Designing a minibinder for the flagellar protein FlgN

The target is FlgN from Planctomycetota, possibly a single domain of it: MVPSLLHQVGQWLDRFGEALNRWESLLQQVEAAYIQSDCAAILELSKQGDSVHSEIDACKRDRLELLEQAHQAGVPVRQLKDLAVQLDGHWPALWTHRIAQLELQLNRIQRLSMALWVGAFQSKSTVAEMLLILATGKSDTATYSPSESHSFEGGQLVNEAA

The starting binder is: MKLQEQFKKALEEAEKLLKEAKKKKGFSPEVIVKLEIIMYMSKWQILAFQIKEDFENDTKFLK

The predicted pose of the binder on its target:
């Protein structure tokens, strides 16, 4: 039914928009934690992303179910754009604006997420340390190699014994 | 290699290292935290690309 399908599209827009709001807010909090060099906060906020991603997956399923219901109601479509064509004259003009707003928000989310990813890899020493640990099978090897000379410095007692 | 493939490779490497680190318990806590951050940021970037592309394809002529 056209009224039922339109109601479900509206609900999907609301649910997806709320999920994107939560994701963008979380990304901004991670950005703030990066500015403070607070790795523990970055990690804790990153873990909270699992619930946001689960909600986004649920929104994706809602959309697929909506499109399946449209097909069963005799509106054979595979995408929201096709549904809007089939429901021409009933598609609220406000939804075009809402979809444009969501697209702008996704652009912001993508750009911020990219910046945070670059920040995670900004130190090549972090990536190189991970690869070295994998190659040696031990985390302590890399730590002790740089500190050998520092051990000698802290070994002022060694100079005294000499 | 495309940026999206780089994110997927980074995720796979971080997940592999984290799995081994949890088994062996040989990595320092600081290294574990850094690996987890890389894993999450890679997941986030992969998802951001996927969702944006899916949304754009789904709504291409509605804007």
């Amino acid at each position: 039914m056209v009224p039922s399908l339109l109601h479900q599209v509206g609900q999907w827009l609301d649910r997806f928009g709320e999920a994107l709001n939560r994701w963008e807010s979380l990304l901004q909090q991670v950005e703030a934690a990066y500015i403070q060099s607070d790795c523990a906060a970055i990690l804790e906020l990153s873990k909270q992303g699992d619930s946001v991603h689960s909600e986004i997956d649920a929104c994706k399923r809602d959309r697929l179910e909506l499109l399946e219901q449209a097909h069963q109601a005799g509106v054979p479509v595979r995408q929201l754009k096709d549904l809007a064509v089939q429901l021409d004259g009933h598609w609220p003009a406000l939804w075009t604006h809402r979809i444009a707003q969501l697209e702008l928000q996704l652009n912001r989310i993508q750009r911020l997420s990219m910046a945070l990813w670059v920040g995670a890899f900004q130190s090549k020493s972090t990536v190189a340390e991970m690869l070295l640990i994998l190659a040696t099978g031990k985390s302590d090897t890399a730590t002790y190699s740089p500190s050998e000379s520092h051990s000698f410095e802290g070994g002022q007692l060694v100079n005294e014994a000499a | 290699m495309k940026l999206q493939e780089q994110f997927k490779k980074a995720l796979e490497e971080a997940e592999k290292l984290l799995k081994e680190a949890k088994k062996k318990k040989g990595f320092s806590p600081e290294v574990i935290v850094k690996l987890e951050i890389i894993m999450y940021m890679s997941k986030w970037q992969i998802l951001a690309f996927q969702i944006k592309e899916d949304f754009e394809n789904d709504t291409k002529f509605l804007k």

All structures and binding changes described here are computational predictions, not experimental observations.

1. E36S/K43T is predicted to bind more weakly than the starting design, which remains the incumbent. Binder Glu36, in helix 2, rests against target Leu43, which the shorter serine hardly reaches. Position 43 makes little contact as either lysine or threonine. Lost packing may explain the result, but neither mutation is tested alone.

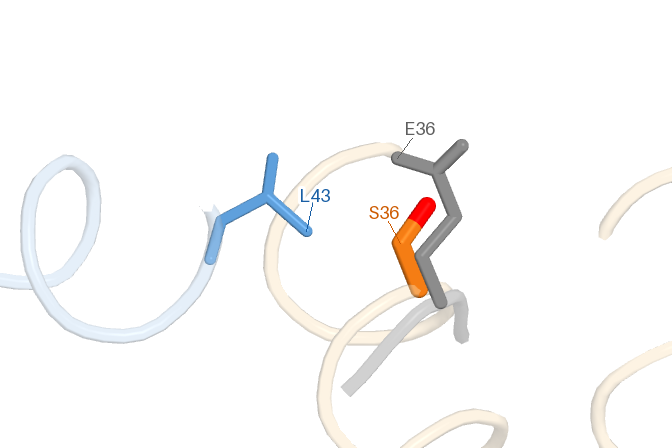
E36S beside target Leu43, with the old side chain gray, the new one orange and the target blue. Each close-up shows one of several predicted models, with close polar atoms joined by dashes; the text follows the consensus of the predictions, so the two can differ.

2. With Y40L/F55V/E56K/D58Y, predicted binding is weaker and the pose shifts. Binder Phe55 fills a largely hydrophobic pocket that includes target Trp12, Phe16, Ile99 and Leu102, and valine is probably too small for it. Tyr58 gives up the aspartate's salt bridge to target Arg63, and Leu40 keeps only target Ser46. Lys56 removes a like-charge pairing with target Glu103, but any benefit is hidden.

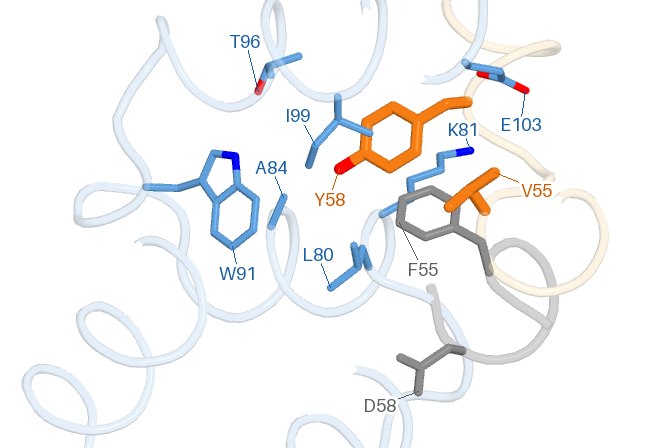
D58Y and F55V near target Leu80, Lys81, Ile99 and Glu103, with the old binder laid onto the new pose.

3. K24I/I37F/W44S/L47K is predicted to bind more tightly and becomes the incumbent. Binder Lys47 retains the leucine's packing against target Trp23 and His53 while adding a salt bridge to Asp57. The larger Phe37 reaches target Val30, Tyr34 and Ala120, and Ile24, in the binder's loop, meets target Leu134. Ser44 trades the tryptophan's broad packing for a hydrogen bond to target Ser113. Any of these could contribute.

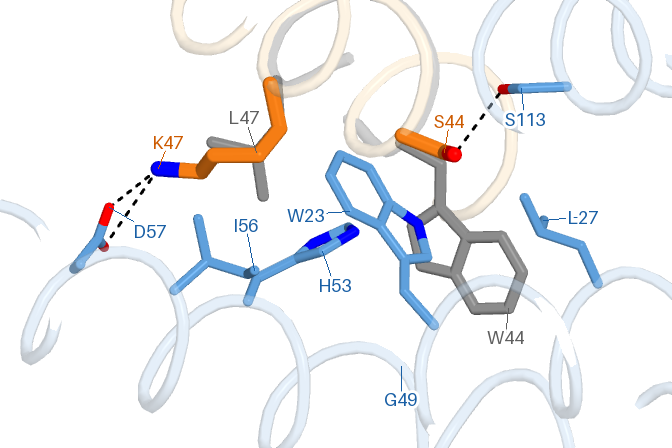
W44S and L47K among target Trp23, His53, Asp57 and Ser113.

4. F37Y/Y40F/T59A is predicted to bind more weakly than the new incumbent. Binder Tyr37 loses target Ile42 and brings a hydroxyl to a mostly nonpolar patch, while Ala59 leaves target Ile99 for Arg78. These changes may outweigh the wider contact that Phe40 makes with target Leu26, Leu27 and Val30.

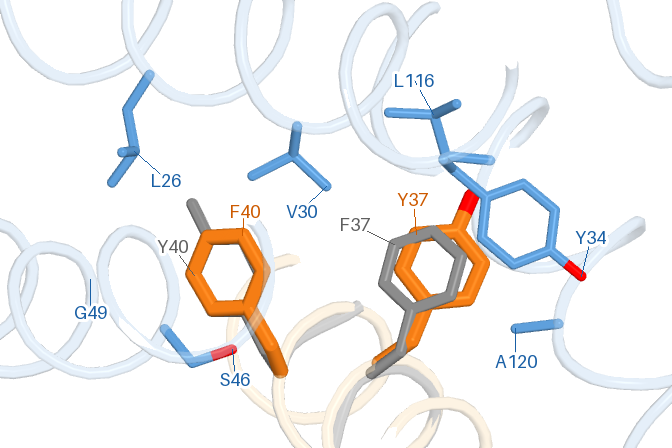
Y40F and F37Y near target Leu26, Val30, Tyr34 and Ala120.

5. For F27W/F37M/Q45M/K63W, the prediction is much weaker binding. Binder Met45 packs where glutamine did but cannot donate its hydrogen bonds to target Ser113 and the Met114 backbone. Trp63 loses the salt bridge to target Glu103, and Met37 loses target Ala120. The missing polar contacts plausibly cost more than binder Trp27 gains by reaching target Met130 and Leu134.

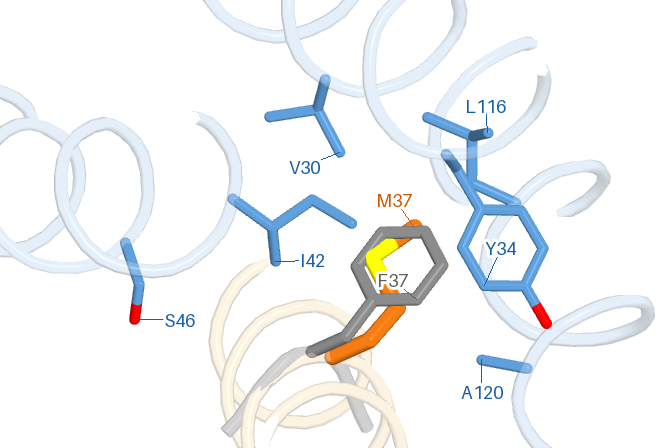
F37M among target Val30, Tyr34, Ile42 and Leu116.

6. L3F/F7L/K43E/K60I is expected to bind much more weakly. Binder Lys43 forms a salt bridge with target Asp50, so glutamate replaces attraction with likely repulsion. In helix 1, Phe3 picks up target Met114 and Trp117 as Leu7 lets go of Met114. Binder Ile60 finds target Leu67, His71 and Pro76, yet this new packing does not rescue the combination.

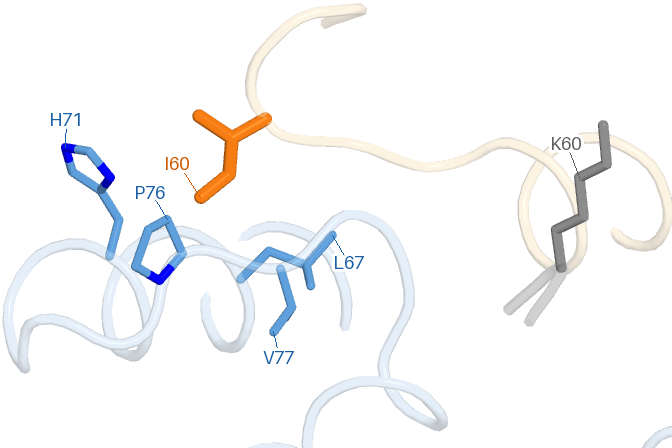
K60I near target Leu67, His71 and Pro76, with the old binder laid onto the new pose.

7. Predicted binding falls sharply with E36S/F37W/F55Y/K63I. Binder Tyr55 only grazes target Trp12 and Phe16, suggesting that their pocket accommodates a hydroxyl poorly. Ile63 contacts those rings instead but cannot form a salt bridge with target Glu103. Trp37 loses target Ile42, and Ser36 again falls short of target Leu43.

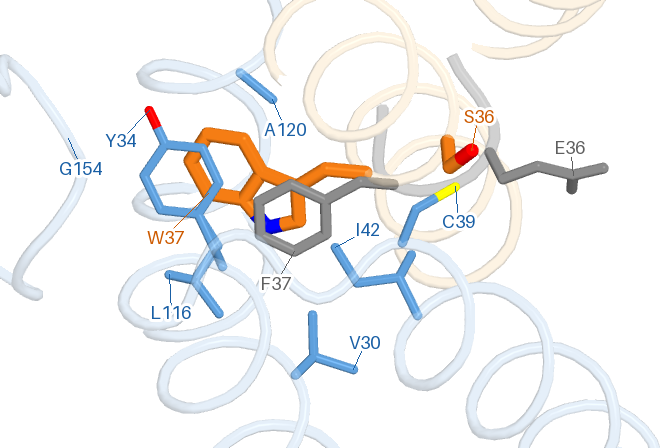
F37W and E36S near target Val30, Tyr34, Cys39 and Ile42.

8. V33A/F55M is predicted to bind much more weakly. Binder Met55 keeps only target Phe16 from the pocket that phenylalanine fills, and Ala33 retains target Cys39 but loses Leu43. Both replacements are nonpolar, so size and shape appear to matter as well as hydrophobicity.

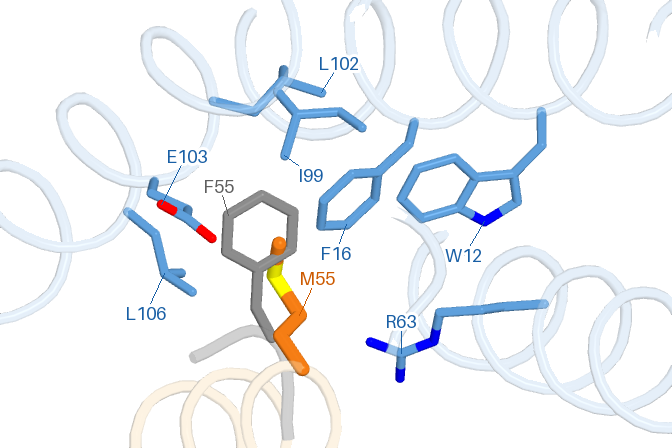
F55M among target Trp12, Phe16, Ile99, Leu102 and Leu106.

9. M41E/N57T/L62F also binds much more weakly in the prediction. Binder Met41 lies against target Ser113, Leu116, Trp117 and Ala120. Glutamate keeps only the leucine and tryptophan, where shielding its charge from water is probably costly. Thr57 loses a backbone hydrogen bond to target Gln79, whereas Phe62 still meets target Lys81 and Ala84.

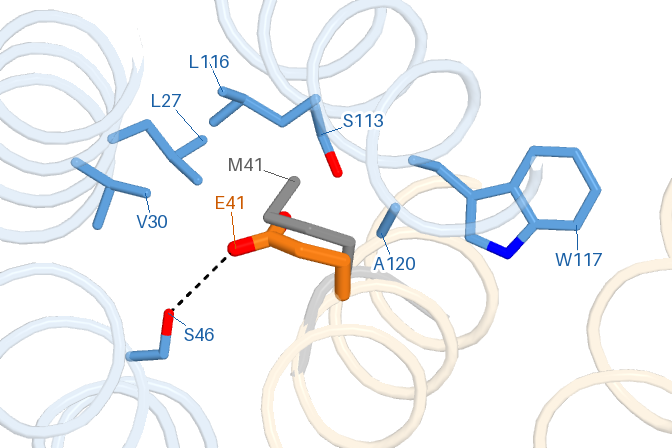
M41E beside target Ser113, Leu116, Trp117 and Ala120.

10. Q45L/F55K/D58R/L62V is expected to bind much more weakly. The model cannot place this variant reliably, so its contacts are unknown. Judging from the incumbent, the mutations would remove the hydrogen bonds of binder Gln45, put a charge in the pocket around binder Phe55, and set an arginine against target Arg63.

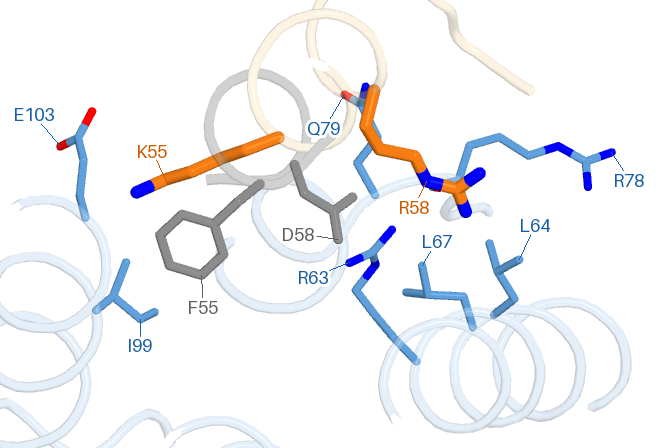
F55K and D58R near target Arg63, Gln79, Ile99 and Glu103, with the variant laid onto the earlier design's pose.

11. With M41E/F49A/L62G, computed binding is much weaker. Binder Glu41 again sits against target Leu116 and Trp117. Ala49 scarcely reaches target Gln110, and Gly62 has no side chain to rest on target Lys81 and Ala84. The misplaced charge remains a likely cause, although both trials containing M41E also alter position 62.

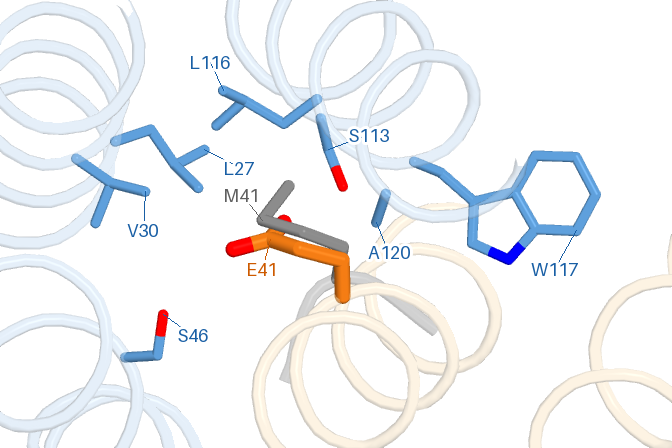
M41E with target Leu27, Val30, Leu116 and Trp117.

12. V31Y/A48V is predicted to bind more tightly, and both mutations pass into the incumbent. Binder Tyr31 keeps target Val127 and extends to Met130. Val48 touches the same target residues as alanine, Trp23 and Gln110, perhaps filling the space between them better. Both enlarge a side chain without giving up its partners, but their effects cannot be separated.

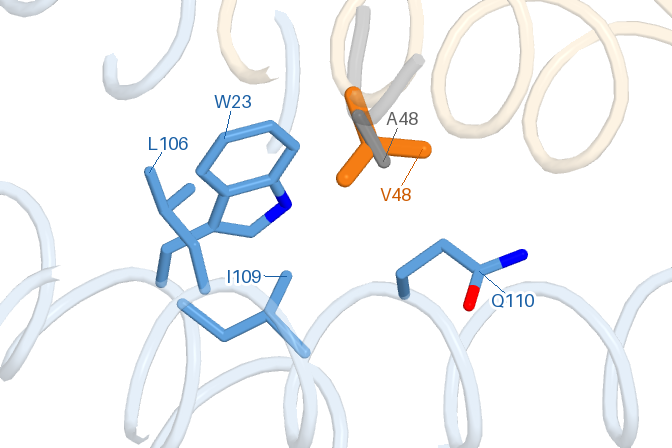
A48V among target Trp23, Leu106, Ile109 and Gln110.

13. L17I/Y40L/Q45I weakens predicted binding. Like methionine before it, binder Ile45 preserves the glutamine's packing but loses its hydrogen bonds to target Ser113 and Met114, again suggesting a role for the amide. Ile17 loses target Ala128, and Leu40 exchanges target Lys47 for Val30.

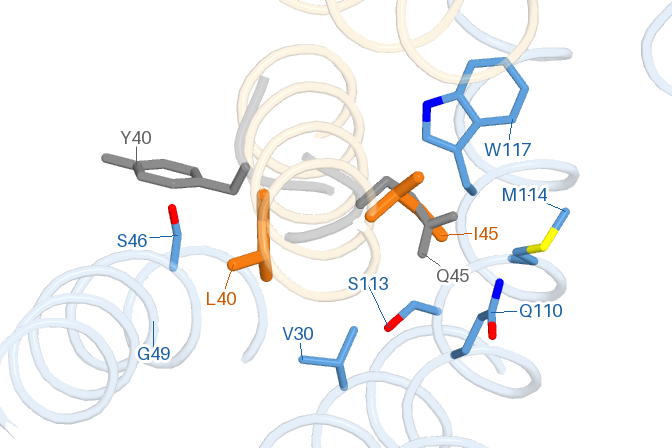
Q45I and Y40L near target Val30, Ser46, Ser113, Met114 and Trp117.

14. I38Y/D54E/D58E is expected to bind more tightly and takes over as the incumbent. Binder Tyr38 adds target Trp117 to its contacts with Ala120, Phe121 and Lys124. Glu54 and Glu58 preserve the salt bridges to target Lys60 and Arg63, respectively, and the longer Glu54 also packs against its partner. The gain may come from extra packing with the charge pairs intact.

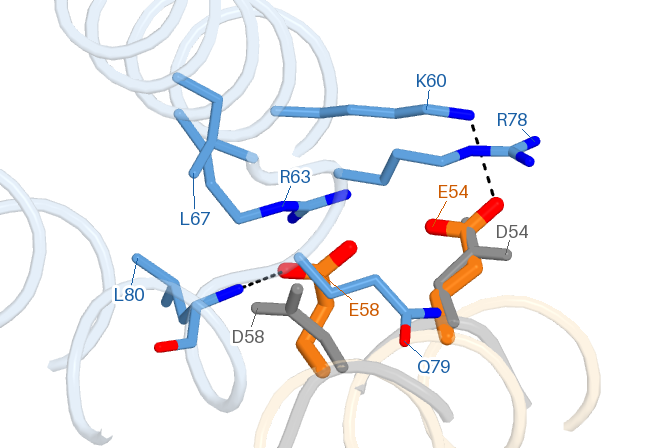
D58E and D54E near target Lys60, Arg63, Gln79 and Leu80.

15. L35E/K47R is predicted to bind more weakly. Binder Arg47 reproduces the lysine's contacts with target Trp23, His53 and Asp57, so these do not explain the decline. Glu35 loses the leucine's packing against target Lys124 and places a charge beside Val127, which may be the larger cost.

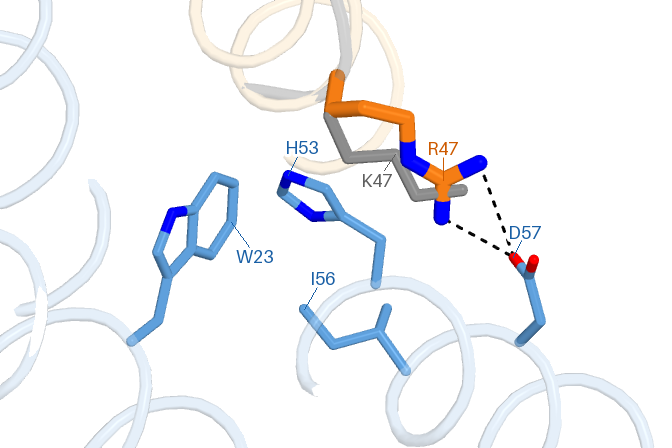
K47R beside target Trp23, His53, Ile56 and Asp57.

16. L3H/F7N/Y40L/N57S leaves predicted binding about the same, and the incumbent stays. Binder His3 and Asn7 make no lasting contact, so the packing of Phe7 against target Met114 and Trp117 disappears. Leu40 trades target Leu43, Lys47 and Asp50 for Val30, while Ser57 adds a hydrogen bond to target Gln79. Either the lost contacts matter little or the gains offset them.

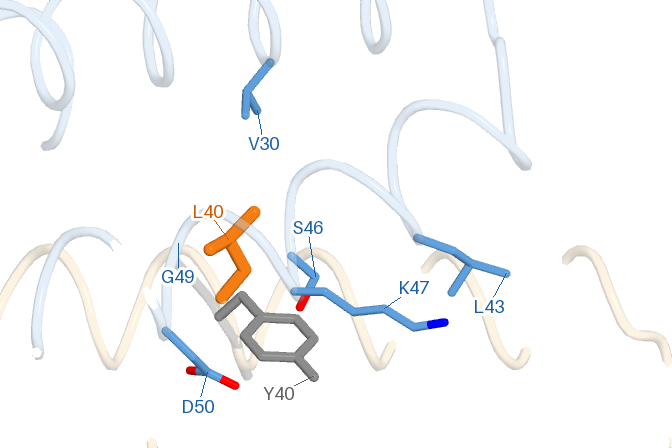
Y40L among target Val30, Leu43, Ser46, Lys47 and Asp50.

17. For Y31S/Q45Y/E54L, the model predicts weaker binding. Binder Tyr45 hydrogen-bonds to target Gln110 in place of Ser113 and the Met114 backbone. Leu54 still touches target Lys60 but cannot pair with its charge, and Ser31 keeps target Val127. The polar contacts lost at positions 45 and 54 offer a plausible explanation.

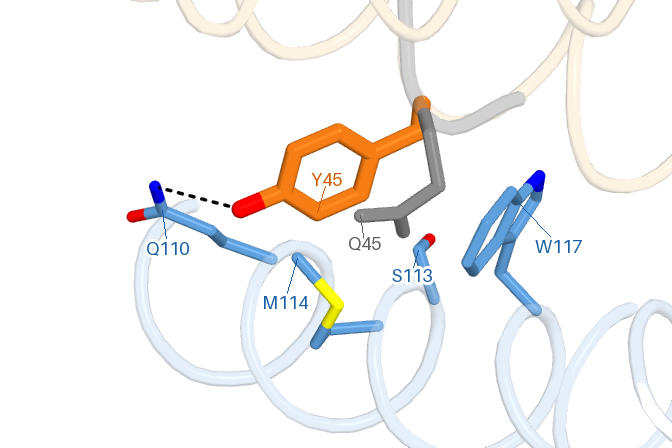
Q45Y beside target Gln110, Ser113, Met114 and Trp117.

The best design overall is the incumbent from trial 14, which carries K24I/V31Y/I37F/I38Y/W44S/L47K/A48V/D54E/D58E. Its interface is modelled with confidence, and it is predicted to bind much more tightly than the starting design.

Its sequence is: MKLQEQFKKALEEAEKLLKEAKKIKGFSPEYIVKLEFYMYMSKSQIKVFQIKEEFENETKFLK

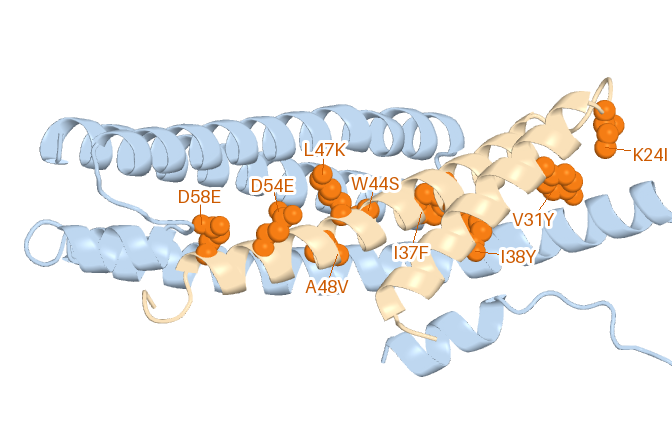
The final complex, with the target pale blue, the binder pale orange and the side chains that differ from the start as orange spheres.

Against FlgN, the predictions favor a binder whose second helix carries most of the interface, combining fitted hydrophobic side chains with matched polar ones. Because the mutations come in groups, each preference is an inference. Phenylalanine appears to suit position 55, in the pocket by target Trp12 and Phe16, and position 37, by target Val30 and Tyr34. Binder Tyr38 and Met41 cover the surface around target Trp117 and Ala120, with further packing from binder Tyr31, Val33, Leu35 and Val48.

The favored polar residues on the binder are glutamine at 45, for hydrogen bonds to target Ser113 and Met114; lysines at 43, 47 and 63, facing target Asp50, Asp57 and Glu103; and acidic side chains at 54 and 58, facing target Lys60 and Arg63. The predictions disfavor combinations that break these pairings, put a negative charge at 35 or 41, or replace binder Phe55, even with a residue as similar as tyrosine.